# A nanobody at the helices of Spo0A

The starting design is a nanobody modelled against the helices and loops of a bacterial Spo0A C-terminal domain-containing protein. Complexes are computed, and every binding outcome is a prediction drawn from them, not a measurement.

Target: MNTEQLLRSLSATGNLKGFRYAVHMIELAEQDPTAVTKVTKYLYPETARHFNVSPSVVERNLRTVIHICWSRGNREFFDEVAGTRLTYQPTNGMFLDMAAAFLRRREA

Starting binder: DVQLQASGGGSVQAGGSLRLSCVASQNISSLISMGWYRQVPGSQRERVALIVDAFIRYAGSVEGRFTISRDNAKNSIYLQMNNLKPEDSAVYYCRANLGGDYWGQGTQVTVSS

Predicted complex (target, then binder):
Amino acid sequence: MNTEQLLRSLSATGNLKGFRYAVHMIELAEQDPTAVTKVTKYLYPETARHFNVSPSVVERNLRTVIHICWSRGNREFFDEVAGTRLTYQPTNGMFLDMAAAFLRRREA
Amino acid sequence: DVQLQASGGGSVQAGGSLRLSCVASQNISSLISMGWYRQVPGSQRERVALIVDAFIRYAGSVEGRFTISRDNAKNSIYLQMNNLKPEDSAVYYCRANLGGDYWGQGTQVTVSS
Repeated sequence: MNTEQLLRSLSATGNLKGFRYAVHMIELAEQDPTAVTKVTKYLYPETARHFNVSPSVVERNLRTVIHICWSRGNREFFDEVAGTRLTYQPTNGMFLDMAAAFLRRREA
Repeated sequence: DVQLQASGGGSVQAGGSLRLSCVASQNISSLISMGWYRQVPGSQRERVALIVDAFIRYAGSVEGRFTISRDNAKNSIYLQMNNLKPEDSAVYYCRANLGGDYWGQGTQVTVSS
């Protein structure tokens, strides 16, 4: 399962602006687990530069993707990706961390 | 709308095996969450097995005895149930999450001691 497949399994679609931003940031976090400790200083600016948008656009559109996954997706699979039962919608940083960790666990 | 048809239930003695089948009326992407659930009268449905692409999860009470599988060519998922116990007796349902829950009609499994 790759990053795009994971997001689609969580009910995100490719027509969301934040879909490509989320893919980029999850892949960066997959390669470097410390990236999620530098979300505002690294992940948003790097993604913003990559897609020629502002960091605030990246942050806002990522939040929208996460909200869609949380409210319209399969909560049972969302909890499996998180590795625990979630009681609140995860923050942007939490989502990126848990998605990257899930994909590292699933590498064969 | 997707229709799910579960079959393969029946009566067996403890230690026996059954194979449940769930056929979808159309192709369902392997990225769509599908699973098997069971319900005893008076209780909530409980998840027995979940499959999403290559990711598989079992309930602890059935791990090692039950195997979920998917055959995309037949639009089907299966549940191989081995070493059945009386506590496995329930109505078994298949489920697909296509932006909402779609449930098959149940198939009764009865395990006698």

Numbering is sequential along each chain, not by antibody convention. The binder's CDR1 reaches target Gln5, Arg8, Ser9 and Asn74, while CDR2 covers target Phe77, Phe102 and Arg106. Binder Arg47, Arg57 and Arg95 form salt bridges to an acidic patch, target Glu76 and Glu80, and binder Tyr37 hydrogen-bonds to Glu76.

Each step alters the parent sequence, meaning the best design so far. Only improvements carry forward.

## CDR2 and the charged surface

Q: Binder Leu50 grazes target Glu80. Does L50R push predicted affinity up or down?

A: Down, and the model cannot place the binder reliably. Arginine might seem suited to glutamate, but it may crowd a patch already served by binder arginines.

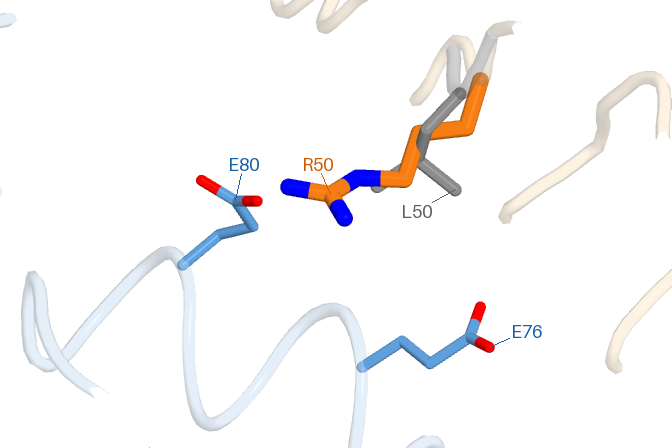
L50R overlaid on the parent's pose near target Glu76 and Glu80, with the old side chain gray, the new one orange and target residues blue. Here and below, any dashes link polar atoms that lie close in one sampled model; some don't hold up in repeat predictions, and the text doesn't count them.

Q: Binder Ala54 only brushes target Arg106. Is the A54D variant expected to bind less well than the parent sequence?

A: No, better binding is predicted. Asp54 forms a salt bridge with Arg106, the likely source of the gain, and binder Asp53 now meets target Met1. A54D joins the parent sequence.

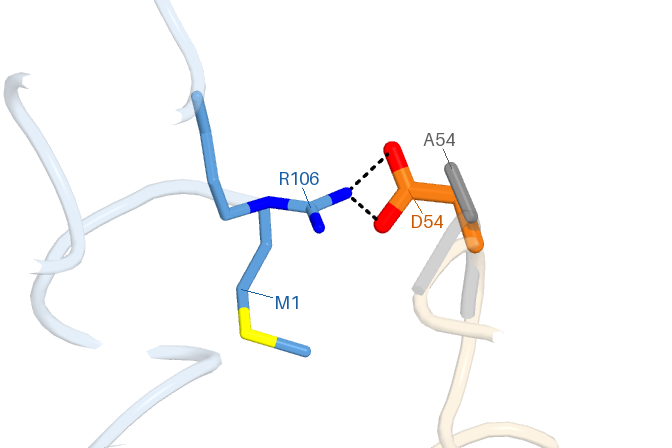
A54D with target Met1 and Arg106.

## The Asn74 loop and its flanks

Q: Binder Asn97 rests against target Asn74. Is the modelled binder weaker or stronger with N97F?

A: Much weaker, by prediction, with no dependable docking. This parent may not accommodate the ring.

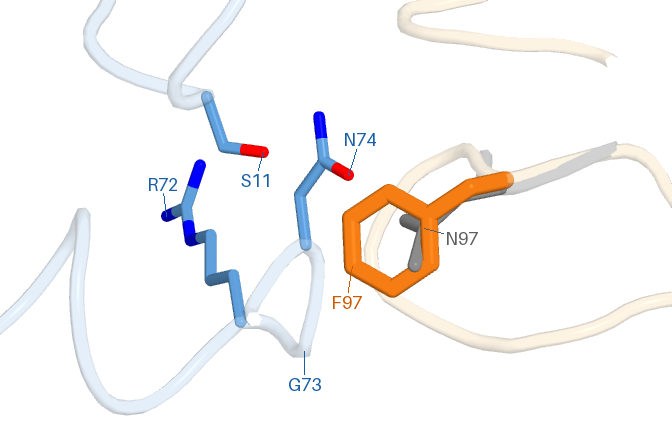
N97F overlaid on the parent's pose near target Arg72, Gly73 and Asn74.

Q: Binder Ser33 and Asn97 both touch target Asn74. Would S33P with N97T hurt the predicted grip?

A: No, it improves greatly, and both changes stay. Pro33 contacts target Ser9 and Asn74, while Thr97 meets Gly73 and hydrogen-bonds to Asn74. Binder Leu50 reaches target Phe77, though binder Arg47 loses its salt bridge to Glu76. Proline may steady CDR1, but this step cannot divide the credit.

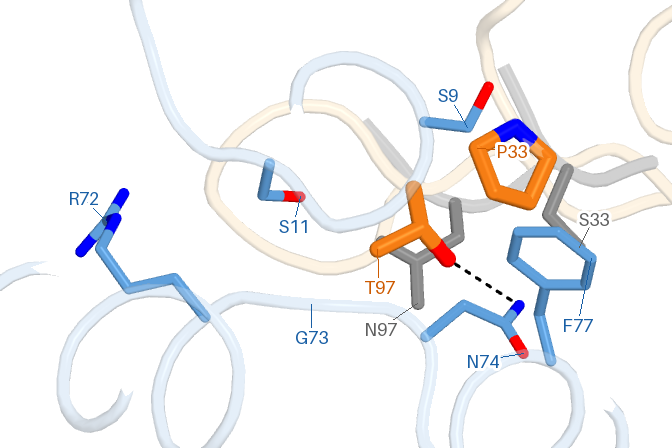
S33P and N97T with target Ser9, Gly73 and Asn74.

Q: Binder Val52 touches target Phe77, and Thr97 sits against target Gly73 and Asn74. With V52I and T97R, does the modelled binder hold on as well?

A: No, far less well, and its position becomes uncertain. Either larger side chain could be responsible.

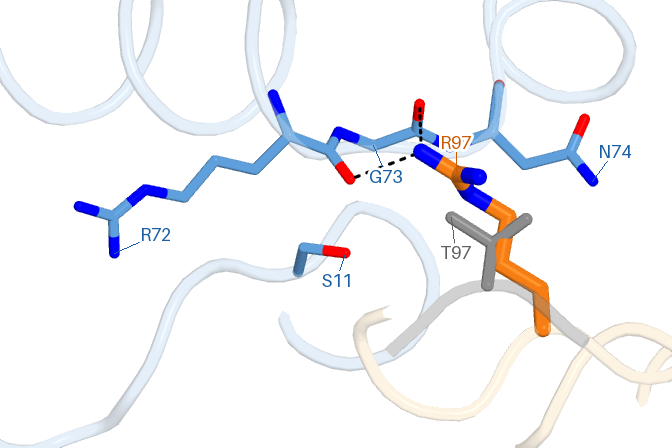
T97R with target Arg72, Gly73 and Asn74.

Q: Binder Leu31 lies along target Gln5 and Arg8, its backbone hydrogen-bonded to Ser9, and Leu50 touches target Phe77. Is L31Y with L50I predicted to be enhancing, neutral or detrimental?

A: Detrimental. Tyr31 keeps those neighbours but loses the hydrogen bond, and Ile50 meets target Glu76 instead. Binder Gly99 gains a backbone bond to target Ser11, but binder Arg47 loses its bridge to Glu80, and binder Phe55 leaves Phe102 and Arg106. Those losses probably outweigh the gain.

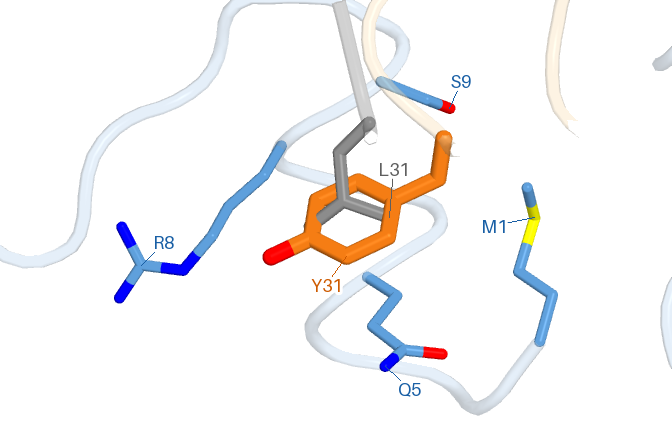
L31Y with target Gln5, Arg8 and Ser9.

Q: Binder Thr97 touches target Gly73 and hydrogen-bonds to Asn74. Does T97F move predicted affinity up or down?

A: Up, so it enters the parent sequence. The ring gives up the hydrogen bond but spans target Arg72, Gly73 and Asn74. Binder Arg47 regains its bridge to Glu76 and Asp54 bonds to the target's Met1 backbone, while Pro33 leaves Ser9. This design differs from the earlier N97F variant only by Pro33, so phenylalanine's benefit appears to depend on that proline.

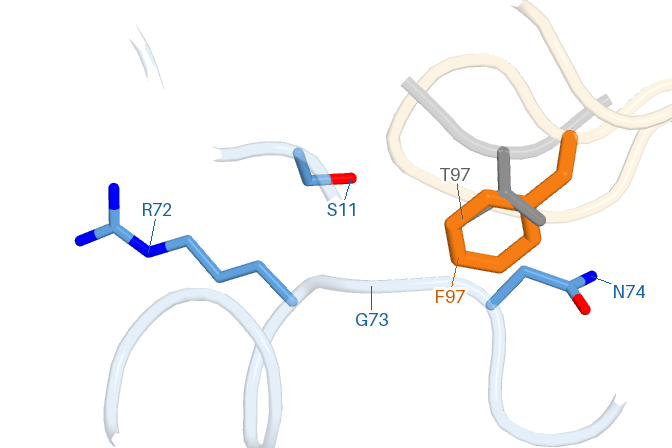
T97F with target Arg72, Gly73 and Asn74.

## Around the Phe77 patch

Q: Binder Phe55 nestles among target Phe77, Glu80, Phe102 and Arg106. Is the F55G variant expected to bind less well than the parent sequence?

A: Yes, much weaker binding is predicted, and no convincing complex emerges. Glycine presumably leaves this partly aromatic patch unfilled.

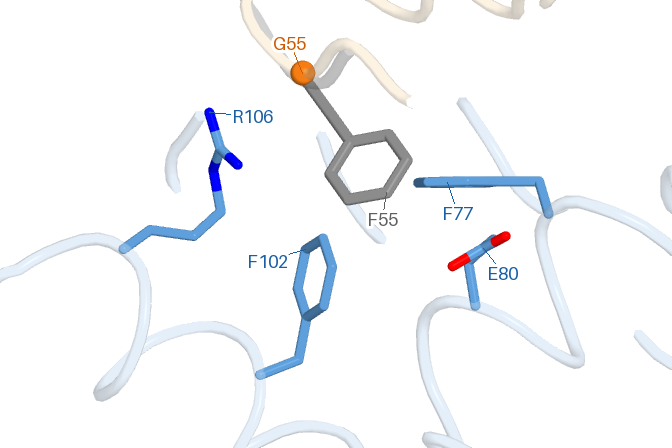
F55G overlaid on the parent's pose near target Phe77, Glu80, Phe102 and Arg106.

Q: Binder Pro33 touches target Asn74, and Phe97 covers target Arg72 through Asn74. Is predicted binding weaker or stronger with P33H and F97Y?

A: Far weaker in the model. His33 reaches target Phe77 and hydrogen-bonds to Asn74 and the Ser9 backbone, while Tyr97 bonds to the backbone of Arg72 and Gly73. Yet binder Leu31 loses its hold on target Gln5, Arg8 and Ser9. The new bonds apparently cannot repay that loss.

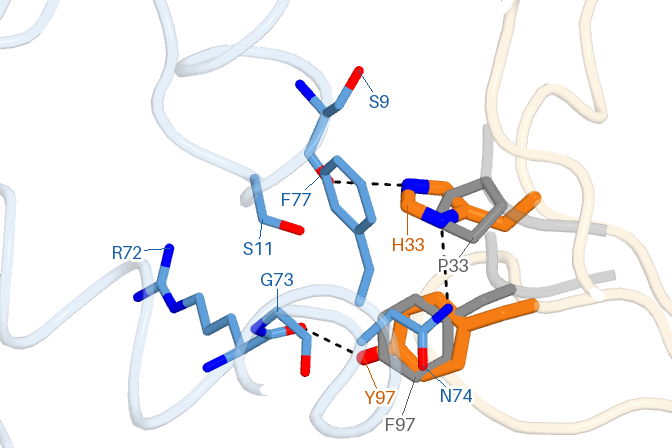
P33H and F97Y with target Ser9, Arg72, Gly73 and Asn74.

Q: Binder Phe55 lies against target Phe77, Glu80, Phe102 and Arg106. Would F55M hurt the computed grip?

A: Yes, badly, leaving the docking in doubt. Methionine is hydrophobic, but its flexible chain probably substitutes poorly for a flat ring.

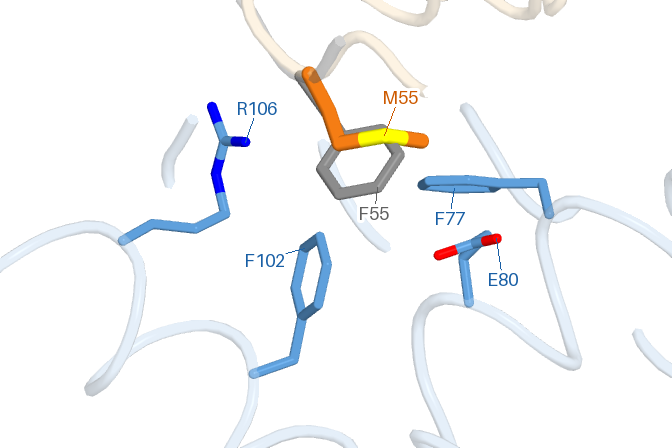
F55M with target Phe77, Glu80, Phe102 and Arg106.

Q: Binder Asp54 pairs with target Arg106 through both charge and a backbone hydrogen bond, and also bonds to the Met1 backbone. Is the D54G variant expected to hold on as well?

A: No, it is predicted to hold far less well, without a settled position. Glycine removes the charge and may loosen CDR2.

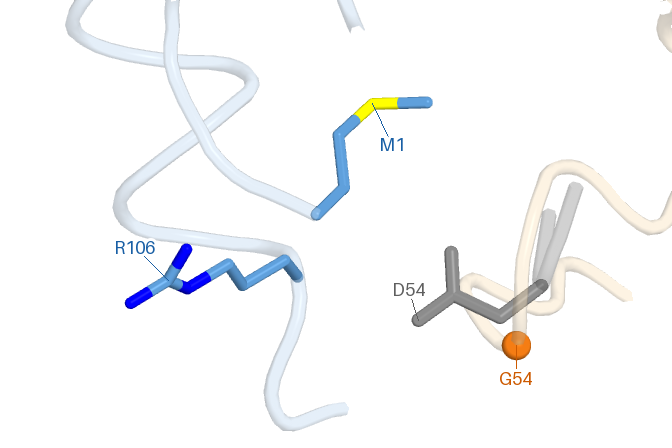
D54G with target Met1 and Arg106.

Q: Binder Val52 touches target Met1 and Phe77. How should we classify the predicted effect of V52H?

A: Strongly detrimental, with no trustworthy placement. A larger, polar ring likely fits badly between these greasy neighbours.

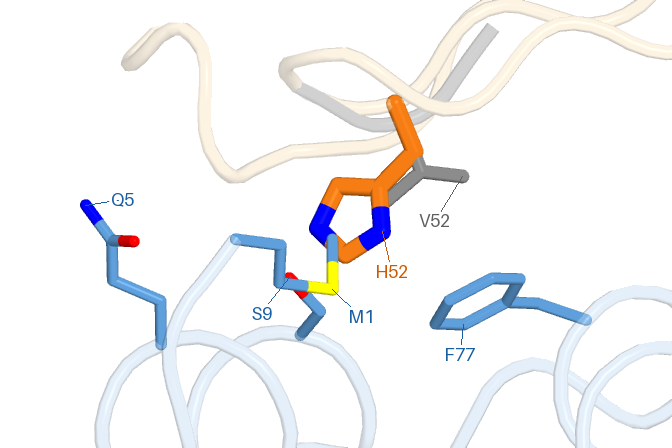
V52H overlaid on the parent's pose near target Met1 and Phe77.

## The N-terminal helix and the central surface

Q: Binder Leu31 contacts target Gln5, Arg8 and Ser9, and Phe97 covers target Arg72 through Asn74. Do L31R and F97N together push predicted affinity up or down?

A: Sharply down, and the binding arrangement is unresolved. Repulsion from target Arg8 or loss of the ring could each contribute.

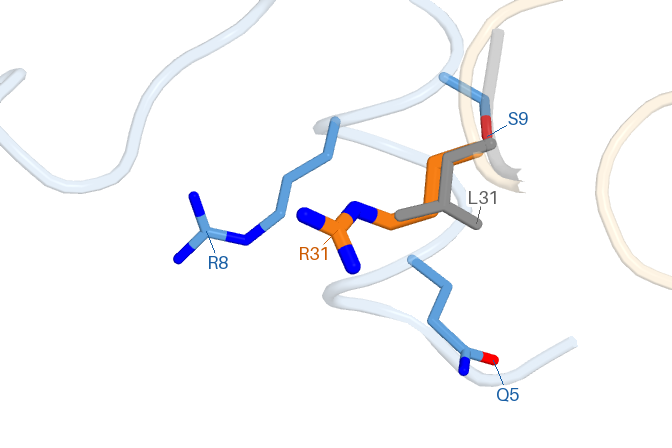
L31R with target Gln5, Arg8 and Ser9.

Q: Binder Pro33 touches target Asn74, while Phe55 sits among target Phe77, Glu80, Phe102 and Arg106. Is the variant with P33I and F55Y expected to bind less well?

A: Yes, far weaker binding is predicted. Ile33 adds contact with target Phe77, and Tyr55 keeps its neighbours and hydrogen-bonds to Glu80. However, binder Leu31 loses its bond to Ser9, Leu50 leaves Phe77, and Phe97 leaves Arg72. Losing proline may explain this, but tyrosine is not tested alone.

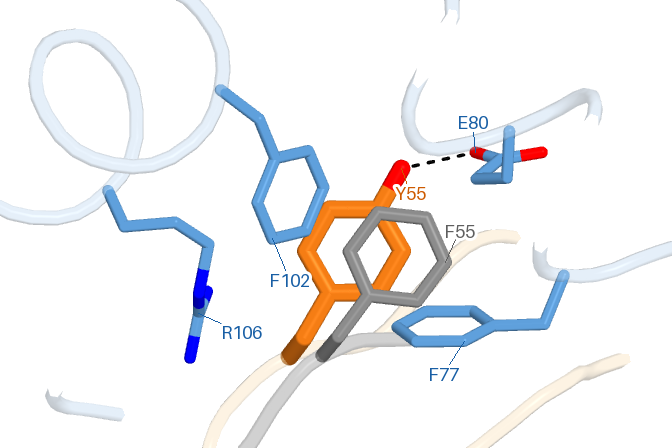
F55Y with target Phe77, Glu80, Phe102 and Arg106.

Q: Binder Pro33 rests on target Asn74. Is computed binding weaker or stronger with P33T alone?

A: Much weaker, the model predicts. Thr33 still touches Asn74, but binder Leu50 and Phe97 again slip from target Phe77 and Arg72. Proline's value thus seems to lie in positioning other residues.

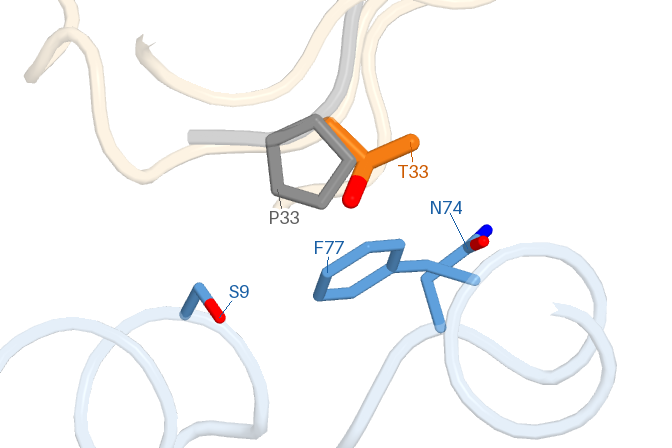
P33T with target Ser9, Asn74 and Phe77.

Q: Binder Asp53 skims target Met1 and Gln5, and Arg95 forms a salt bridge with target Glu76. Would D53V with R95K hurt the predicted grip?

A: No, it improves, and both changes carry forward. Val53 settles against Met1 and Gln5, and Lys95 preserves the bridge. Binder Asp54 also presses against Met1, while Leu50 leaves target Phe77. Valine plausibly suits methionine better than a charged group does, though neither change is isolated.

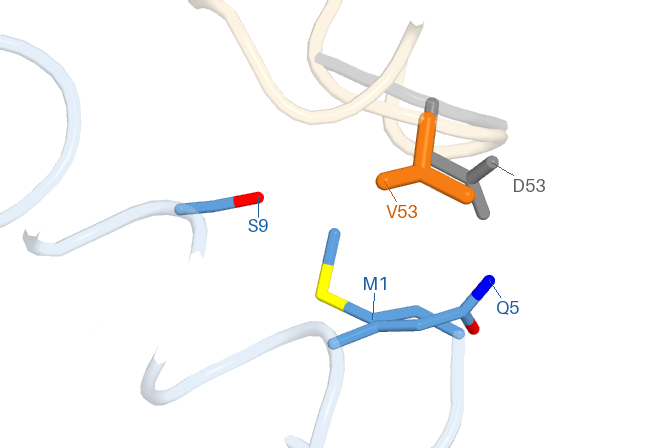
D53V with target Met1, Gln5 and Ser9.

Q: Binder Phe55 contacts target Phe77, Glu80, Phe102 and Arg106. Does the F55L variant hold on as well in the model?

A: No, less well. Leu55 keeps Phe77, Phe102 and Arg106 but misses Glu80, and binder Arg47 loses its bridge to Glu76. Leucine probably fills the patch less completely.

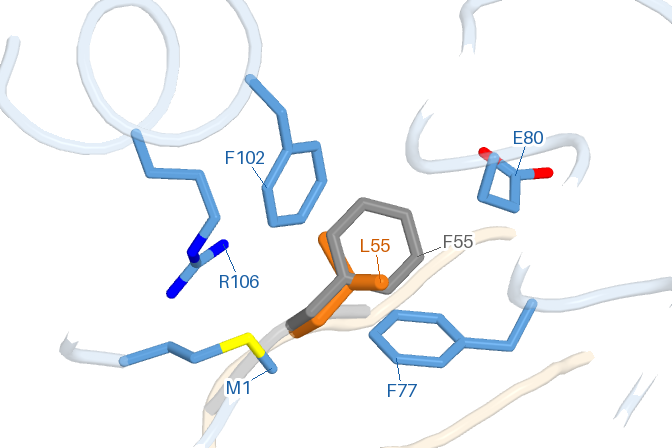
F55L with target Phe77, Glu80, Phe102 and Arg106.

## What this target wants

The best design carries S33P, D53V, A54D, R95K and N97F. It is predicted to bind far better than the start, with a confidently modelled interface.

Final binder: DVQLQASGGGSVQAGGSLRLSCVASQNISSLIPMGWYRQVPGSQRERVALIVVDFIRYAGSVEGRFTISRDNAKNSIYLQMNNLKPEDSAVYYCKAFLGGDYWGQGTQVTVSS

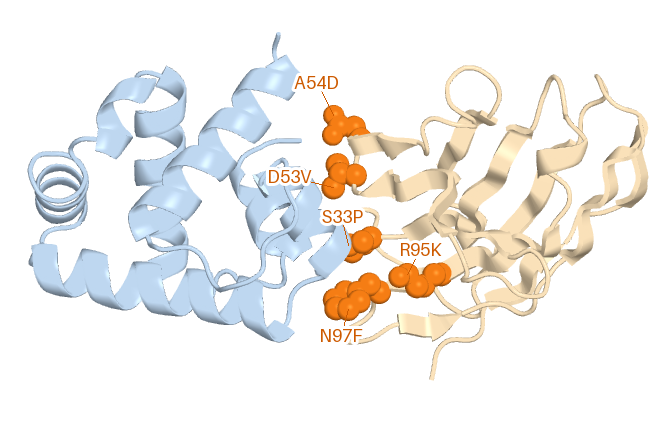
The final complex, with the target pale blue, the binder pale orange and side chains that differ from the start as orange spheres.

The predictions favor a CDR2 with Phe55 in the target's Phe77 and Phe102 patch, an acidic Asp54 facing target Arg106, and compact hydrophobic valines at 52 and 53 beside target Met1. They favor Pro33 and Phe97 as a pair at the target's Asn74 loop, with Leu31 along its N-terminal helix. The best design also keeps positive charges at binder positions 47, 57 and 95, facing target Glu76 and Glu80.

The same predictions argue against replacing Pro33, removing the ring at 55, or introducing glycine at 54, histidine at 52 or arginine at 50. They also caution against adding hydrogen bonds at the expense of contacts the binder already makes.